# Design review: a minibinder against a HicB-like antitoxin

The target was a bacterial HicB-like antitoxin domain-containing protein, of the kind found in toxin-antitoxin systems. The sequence used may be a single domain of it.

Target sequence: MSKYPALFSPDADGGYVVTFRDIPEAITQGDTLAEAQQAAADALLTAMDFYFEDQRPVPPPSALQEGEDGVTLPLSVVAKVALLNELCRQQLRPAELARAMGVRPQEVTRLLDLSHATKIDTIGRAFSAIGKELDLVVS

Starting binder, 94 residues: SKSEYLRRLIREARRADPEVFKEMLKFSLGRKILREFRKIKKENAKKYSPEEIVEMFIDEVNKKIDEYSEAELRFLAQQIRFRQKQAERLARQQ

Folding the sequences together gives this model.
């Protein structure tokens, strides 16, 4: 699973500020480490919405460095981010994906919305429509 | 107006400049901004929606808008925009 390196920095007034080297938009905090850890995953997801709106590729996670902790994403999110990045690489807009899949534009809007649940097979069909194969690896 | 200027900056804020954000967090102002939002959220989350809490923070910033540099206002705008997105996501999940 993709793990984005996060830095949990103690704040002078207590608590922690959380930053991500790869996703500068994701900055959050918590009064305790446990709260900051919970907030970190949500902040990462929230920041990725900017990339979907802008149709920009999400930077891949860097290797963890000393003092960093990995924040994992839900597998459905990883799959949608991979789809966004492939659309960006092929310079395909959402309307072009809808045509390639033979679906209405609203279905692609939902597919590219991180807050909407999408079946893995639907994501797989989207990849197939643009000449790619989504494959699963268990490690 | 100053209120409209901040609102425009918020609407236009889409990307974080990594160097500017790193600078803001290195110095105490960025951390004060984050603490102020956390405090407002903590005090109001039981009574008000996430969207209303973000609006309360915007109002607090507007009261002090002359105290901020242009770079500080842009950092604030980005952080507010981020919190608006969080609020939007929560509303759709409800």
């Amino acid at each position: 699973m993709s793990k984005y390196p996060a830095l949990f920095s103690p704040d002078a007034d207590g608590g922690y500020v959380v930053t991500f080297r790869d996703i500068p938009e994701a900055i959050t905090q918590g009064d305790t480490l446990a709260e900051a850890q919970q907030a970190a995953a949500d902040a990462l997801l929230t920041a990725m919405d900017f990339y979907f709106e802008d149709q920009r590729p999400v930077p891949p996670p860097s290797a963890l460095q000393e003092g960093e902790d990995g924040v994992t994403l839900p597998l459905s999110v990883v799959a949608k981010v991979a789809l966004l990045n492939e659309l960006c690489r092929q310079q395909l807009r959402p309307a072009e994906l809808a045509r390639a899949m033979g679906v209405r534009p609203q279905e692609v809007t939902r597919l590219l919305d991180l807050s909407h649940a999408t079946k893995i097979d639907t994501i797989g069909r989207a990849f197939s429509a643009i000449g790619k194969e989504l494959d699963l690896v268990v490690s | 107006s100053k209120s409209e200027y901040l609102r425009r900056l918020i609407r236009e804020a889409r990307r974080a400049d990594p160097e500017v954000f790193k600078e803001m967090l290195k110095f105490s102002l960025g951390r004060k901004i984050l603490r102020e939002f956390r405090k407002i959220k903590k005090e109001n989350a039981k009574k008000y929606s996430p969207e209303e809490i973000v609006e309360m923070f915007i109002d607090e910033v507007n009261k002090k808008i002359d105290e901020y540099s242009e770079a500080e206002l842009r950092f604030l705008a980005q952080q507010i925009r981020f919190r608006q997105k969080q609020a939007e996501r929560l509303a759709r999940q409800q």

The site spanned two neighbouring surfaces of the target. A region of strands and loops presented Pro24, Glu25, Ile27 and Gln29, bordered by Asp11, Asp13 and Asp31. A helix presented Ala43, Thr46, Ala47 and Phe50 among the acidic Asp42, Asp49, Glu53 and Asp54.

All structures and outcomes here came from computed predictions of the interface, with no affinities measured. Each step was compared with the reference, meaning the best design up to that point.

## 1. F21Q

Binder Phe21, in helix 2, rested against target Ile27. Replacing it with glutamine was predicted to be helpful, and the variant became the reference.

Gln21 still met target Ile27 and added a hydrogen bond to the backbone of target Pro24. Elsewhere, binder Gln78 bonded to the backbone of target Glu25, and binder Arg14 gained contact with target Phe50 as binder Phe82 lost it. Glutamine probably suited this spot because it could both cover a nonpolar side chain and satisfy exposed backbone.

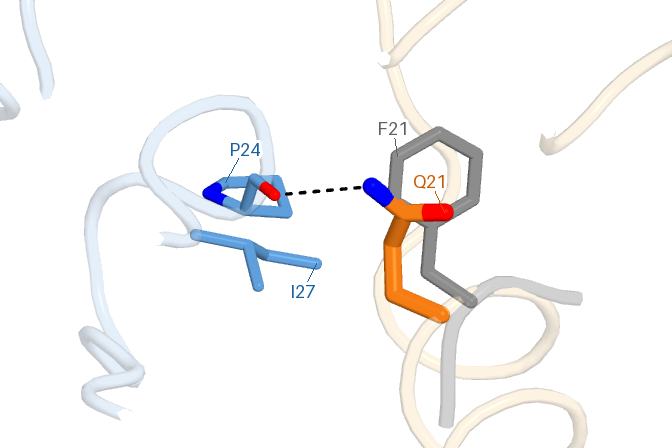
F21Q, with the old side chain in gray, the new one in orange, and target Pro24 and Ile27 in blue. Only one of the repeated predictions is pictured each time, with dashes for its possible hydrogen bonds; the text goes by what most predictions agree on, which may be fewer bonds.

## 2. R14Y

From a binder loop, Arg14 lay against target Phe50, formed salt bridges with Glu53 and Asp54, and made a backbone hydrogen bond with Arg56. Tyrosine here was predicted to be harmful and was not kept.

Tyr14 only grazed the target, and binder Ala16 and Gln78 lost their hydrogen bonds to target Glu25. A rigid, neutral ring was probably a poor substitute for a flexible cation at the acidic end of the target helix.

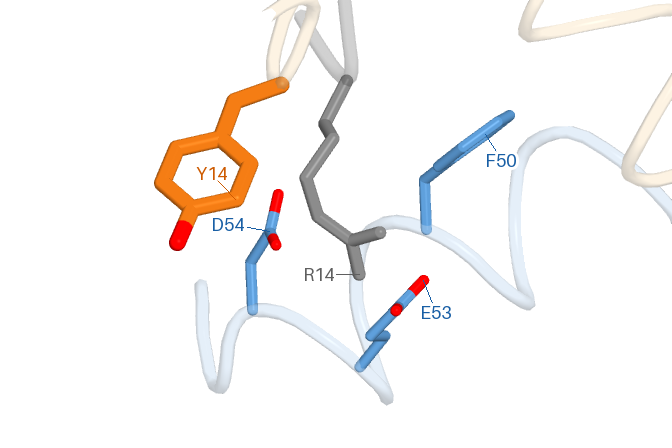
R14Y beside target Phe50, Glu53 and Asp54.

## 3. K85M

Binder Lys85, in helix 5, ran along target Thr46, Asp49 and Phe50 and paired with Glu53. The prediction marked methionine as harmful, so the reference stood.

Met85 packed against target Asp49, Phe50 and Glu53 but could not form a salt bridge. Binder Arg81 took up a bridge to that glutamate, apparently without compensating, which suggested that position 85 benefited from a charge of its own.

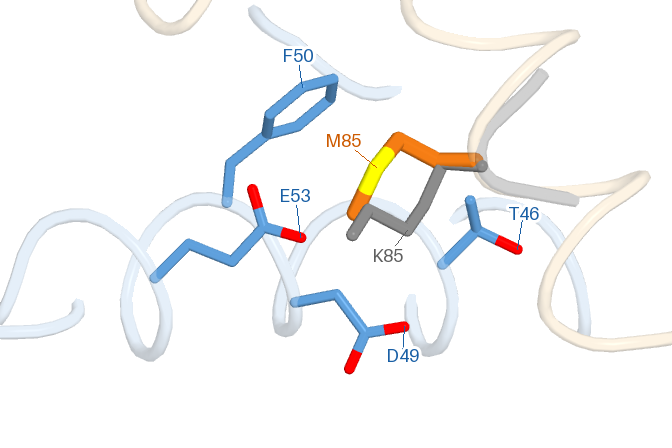
K85M with target Thr46, Asp49, Phe50 and Glu53.

## 4. R14H + Q78R + K85N

Binder Arg14 and Lys85 both paired with target Glu53, among other contacts, while binder Gln78 bonded to the backbone of target Glu25. Changing all three was predicted to be very harmful, and the set was dropped.

The binder could not be placed reliably, leaving no new contacts to interpret. Losing the charges at 14 and 85 was a plausible cause, given steps 2 and 3, but no mutation could be singled out.

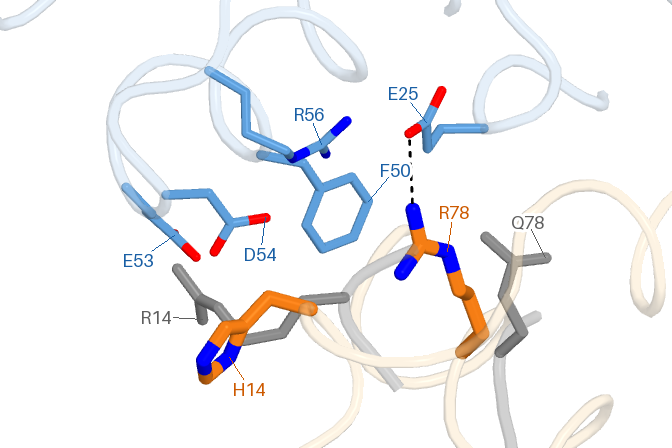
R14H and Q78R near target Glu25, Phe50, Glu53, Asp54 and Arg56.

## 5. A16P + F82M + K85R

Binder Ala16 touched target Pro24 and Glu25, with a backbone hydrogen bond to the latter. Binder Phe82 sat among target Glu25, Ala26, Ala43, Thr46 and Ala47, and binder Lys85 bridged to target Glu53. Together the mutations were predicted to be harmful, and none was retained.

Arg85 reproduced the lysine's contacts, while Met82 traded target Ala26 for Phe50. Pro16, which has no backbone NH, kept the packing but lost the hydrogen bond. That loss or the removal of the ring at 82 may have mattered.

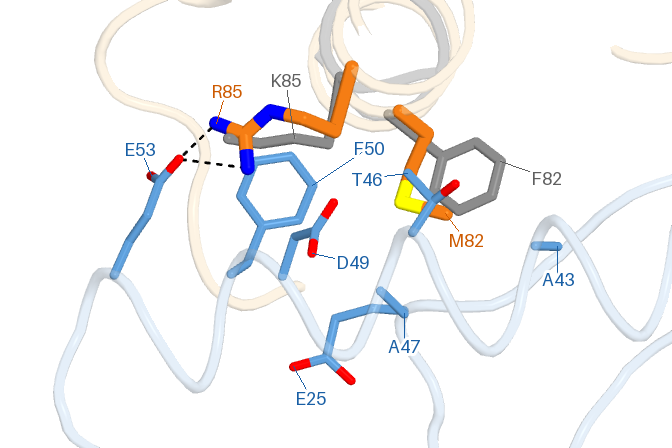
F82M and K85R against target Glu25, Ala43, Thr46, Phe50 and Glu53.

## 6. R83V

Binder Arg83, in helix 5, made a hydrogen bond to target Gln29. Shortening it to valine was predicted to be strongly harmful, and arginine stayed.

Val83 had no stable contact with the target. Hydrogen bonds from binder Gln21 to target Pro24 and from binder Leu34 to target Gln29 also disappeared. The arginine's reach may have helped seat the binder, and valine's branched side chain is also less favorable in a helix.

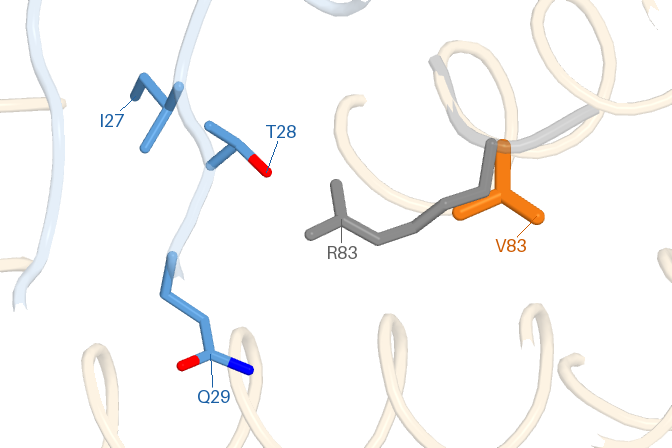
R83V near target Ile27, Thr28 and Gln29.

## 7. Q21L + R35K + F82Y

Binder Gln21 contacted target Pro24 and Ile27, and binder Arg35 engaged target Asp11, Asp13 and the Gly14 backbone. Binder Phe82 lay between target Ala26 and the target helix. This combination came out as very harmful in the prediction and was set aside.

Leu21 packed without a hydrogen bond, Lys35 paired only with target Asp13, and Tyr82 retained only target Ala43 and Thr46. The added hydroxyl may have fitted poorly among the target's alanines, although every mutated position lost something.

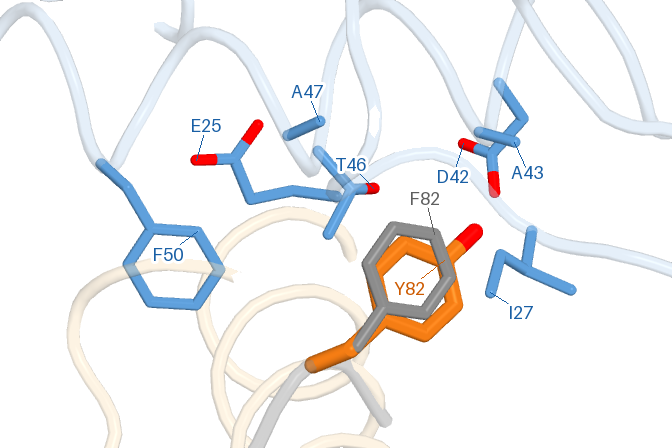
F82Y with target Glu25, Ile27, Ala43, Thr46, Ala47 and Phe50.

## 8. R35A

In helix 3, binder Arg35 formed a salt bridge with target Asp11, leaned on Asp13 and bonded to the Gly14 backbone. Trimming it to alanine was predicted to be harmful, leaving the reference unchanged.

Ala35 merely brushed target Asp13 and Gln29. A methyl group probably offered too little to an acidic turn suited to hydrogen-bond donors.

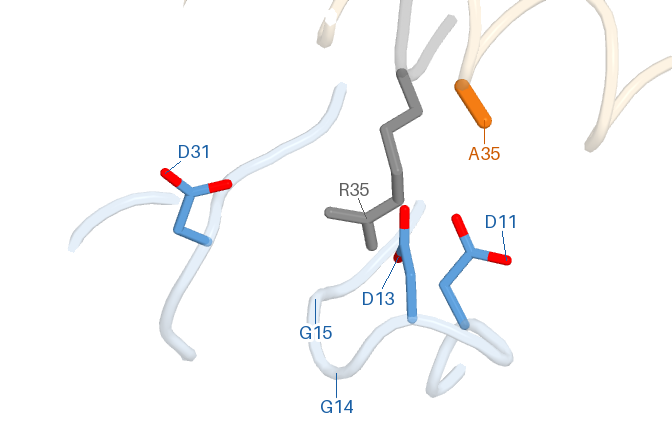
R35A beside target Asp11, Asp13, Gly14, Gly15 and Asp31.

## 9. Q79M

Binder Gln79, in helix 5, made only glancing contact with target Ile27. Methionine was predicted to be highly harmful and was discarded.

Met79 found no lasting partner, and binder Ala16 and Gln78 lost their hydrogen bonds to target Glu25. The contacts at position 79 did not explain so large an effect.

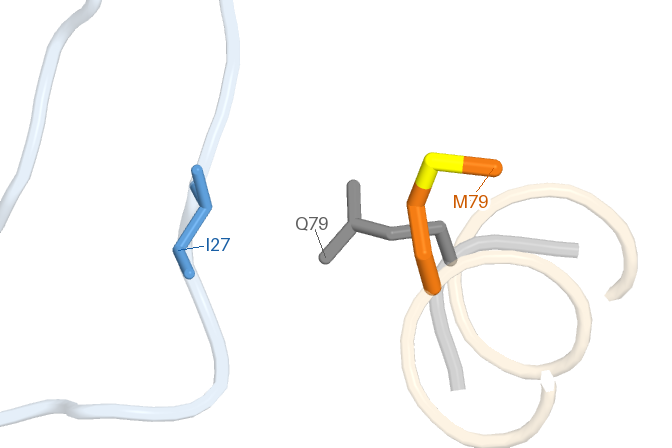
Q79M near target Ile27.

## 10. A16Y + R31Y + F82Y

Binder Ala16 lay against target Pro24 and Glu25, binder Arg31 paired with target Asp11, and binder Phe82 covered the patch around target Ala43. The three tyrosines were predicted to be very harmful and went no further.

No dependable model of the complex emerged. Crowding at 16 or 82 and the lost charge at 31 were all possible causes. F82Y had also appeared in step 7, but was never tested alone.

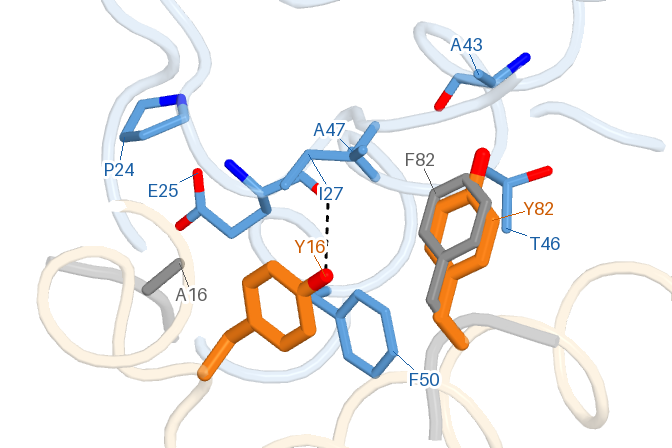
F82Y and A16Y with target Pro24, Glu25, Ala43, Thr46 and Phe50.

## 11. R14H + K85W + R89V

Binder Arg14 and Lys85 shared target Phe50 and Glu53, while binder Arg89 lay across target Leu45 and Thr46 and bridged to Asp49. A severely harmful effect was predicted, and the reference held.

The binder's position was too uncertain to assign contacts. Stripping several cations from the face opposite the acidic target helix probably contributed, though their shares could not be separated.

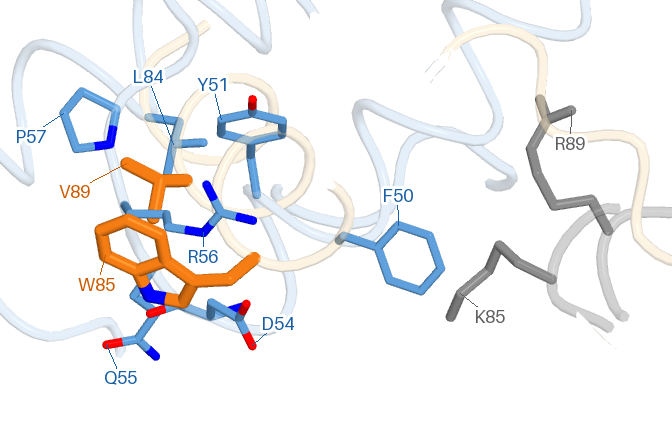
K85W and R89V, overlaid on the reference's pose, with target Phe50, Tyr51, Asp54 and Arg56.

## 12. L34Y

Binder Leu34, in helix 3, nestled against target Val17 and Ile27 and made a backbone hydrogen bond with Gln29. Tyrosine was predicted to be very harmful, so leucine remained.

This mutation alone left the binder without a trustworthy placement. The larger, polar-tipped ring may not have fitted against the target's strands.

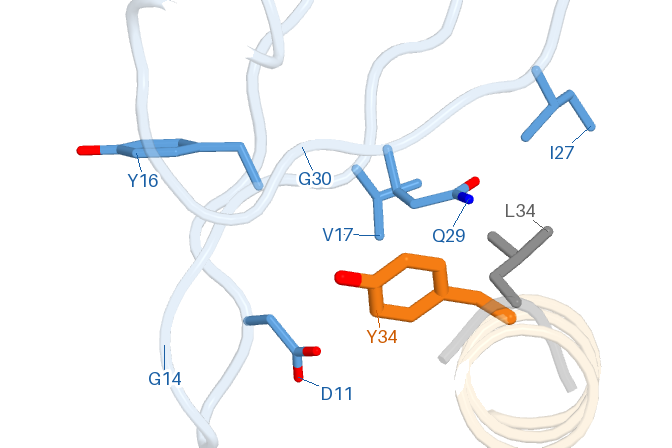
L34Y among target Asp11, Val17, Ile27 and Gln29.

## 13. R14K + Q78I + F82D

Binder Arg14 paired with target Glu53 and Asp54, binder Gln78 bonded to target Glu25, and binder Phe82 covered target Ala43, Thr46 and Ala47. The set was predicted to be strongly harmful and was not adopted.

The model gave no clear binding arrangement. Aspartate on a largely nonpolar patch ringed by acids was a chemically likely problem, but the other mutations could also have contributed.

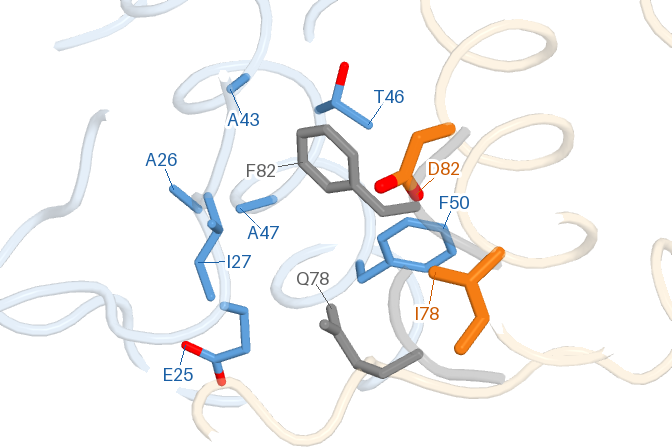
F82D and Q78I with target Glu25, Ala26, Ala43, Thr46, Ala47 and Phe50.

## 14. R81Y

Binder Arg81, in helix 5, rested on target Phe50. By prediction, tyrosine was very harmful here, and the arginine was kept.

Tyr81 still met target Phe50, but the binder loop lost backbone hydrogen bonds from Arg14 to target Arg56 and from Ala16 to target Glu25. The ring may have disturbed that loop, and it also removed a positive charge near target Glu53.

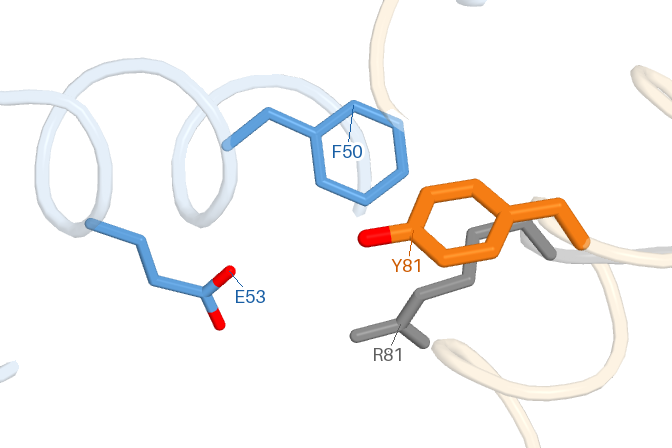
R81Y beside target Phe50 and Glu53.

## 15. Q78F

Binder Gln78, in helix 5, donated a hydrogen bond to the backbone of target Glu25. Phenylalanine was predicted to be helpful and joined F21Q in the reference.

Phe78 gave up that bond and packed against target Glu25 and Phe50. Binder Phe82 regained target Phe50, and binder Arg81 and Lys42 formed salt bridges with target Glu53 and Glu35, respectively. Binder Leu34 lost its packing on target Val17 and Ile27. An aromatic cluster around target Phe50 probably outweighed the losses.

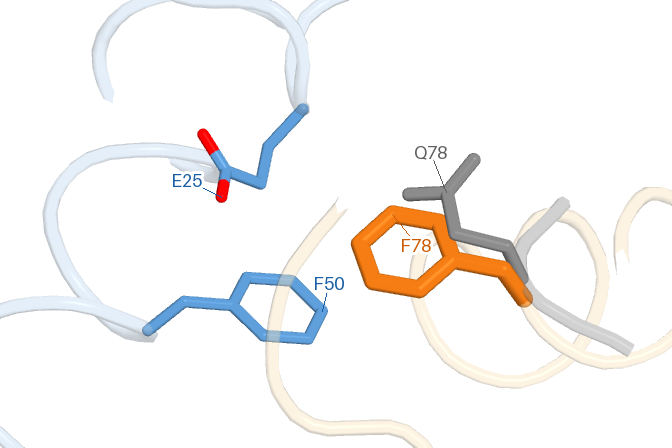
Q78F with target Glu25 and Phe50.

## 16. F27N + R35N + N62D

Binder Phe27, in a loop, and Asn62, in helix 4, had no persistent target contacts. Binder Arg35 now bridged to target Asp11 and Asp13 and hydrogen-bonded with Gly14 and Gln29. The combination was predicted to be helpful, and all three mutations were carried forward.

Asn35 hydrogen-bonded to target Asp11, Asp13 and Gln29, while binder Asn27 and Asp62 stayed out of the interface. Salt bridges from binder Arg14 to target Asp54 and from binder Lys42 to target Glu35 lapsed. A neutral donor apparently sufficed at 35, but the gain could not be assigned to any one mutation.

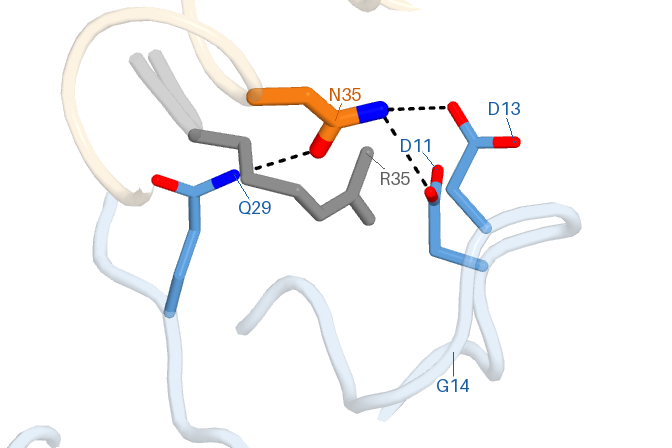
R35N with target Asp11, Asp13, Gly14 and Gln29.

## 17. E19T

Binder Glu19, in helix 2, had no regular partner on the target. Threonine was predicted to be harmless but essentially neutral, so the reference was kept.

Thr19 did not engage the target either, which probably explained the lack of change.

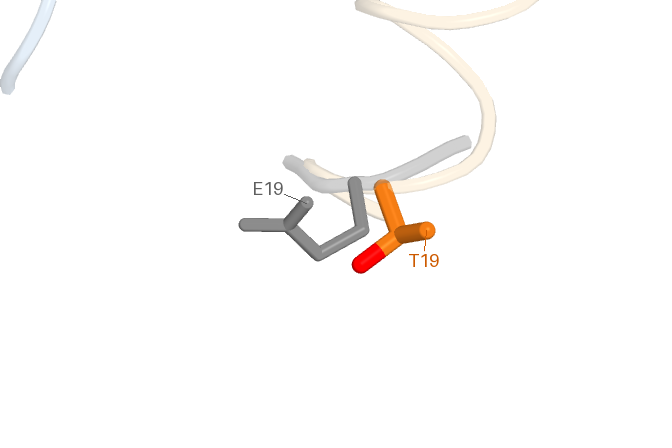
E19T, with no target residue close enough to be drawn.

## The resulting design and what the target favors

The best design came from step 16 and carried F21Q + F27N + R35N + N62D + Q78F. Its interface was modelled with confidence and was predicted to be far better than the starting one.

Final sequence: SKSEYLRRLIREARRADPEVQKEMLKNSLGRKILNEFRKIKKENAKKYSPEEIVEMFIDEVDKKIDEYSEAELRFLAFQIRFRQKQAERLARQQ

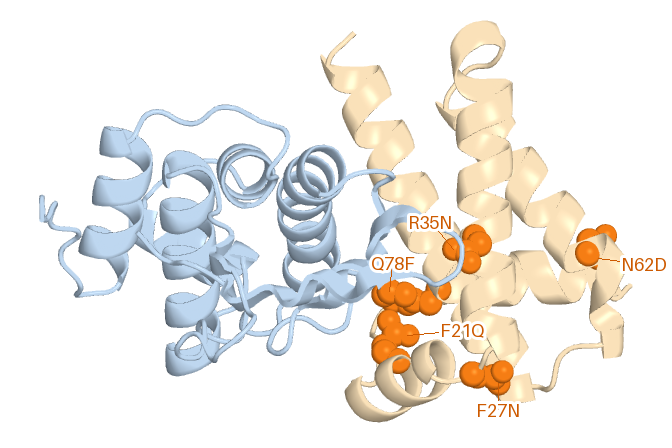
The final complex, with the target in pale blue, the binder in pale orange and side chains that differ from the start as orange spheres.

The predictions favored a nonpolar centre, with binder Phe78 and Phe82 covering target Glu25, Phe50 and the nearby alanines. Beside it, they favored glutamine at binder position 21, able to pack against target Ile27 and bond to the Pro24 backbone. Binder Ala16 kept its backbone bond to target Glu25 in every reference.

Around the acidic rim, long cations were preferred at binder positions 14, 81 and 85, along with Arg83. Position 35 appeared to need a hydrogen-bond donor, though not necessarily a charge. Binder Arg31, Arg38, Lys42 and Arg89 also formed modelled salt bridges, but none was tested alone.

The predictions argued against tyrosine at binder positions 14, 34 and 81, methionine at 79 and 85, valine at 83 and alanine at 35. Every replacement of binder Phe82 also fared worse, though always alongside other mutations. Overall, a new aromatic ring was favored where it extended the central packing without costing a positive charge at the rim.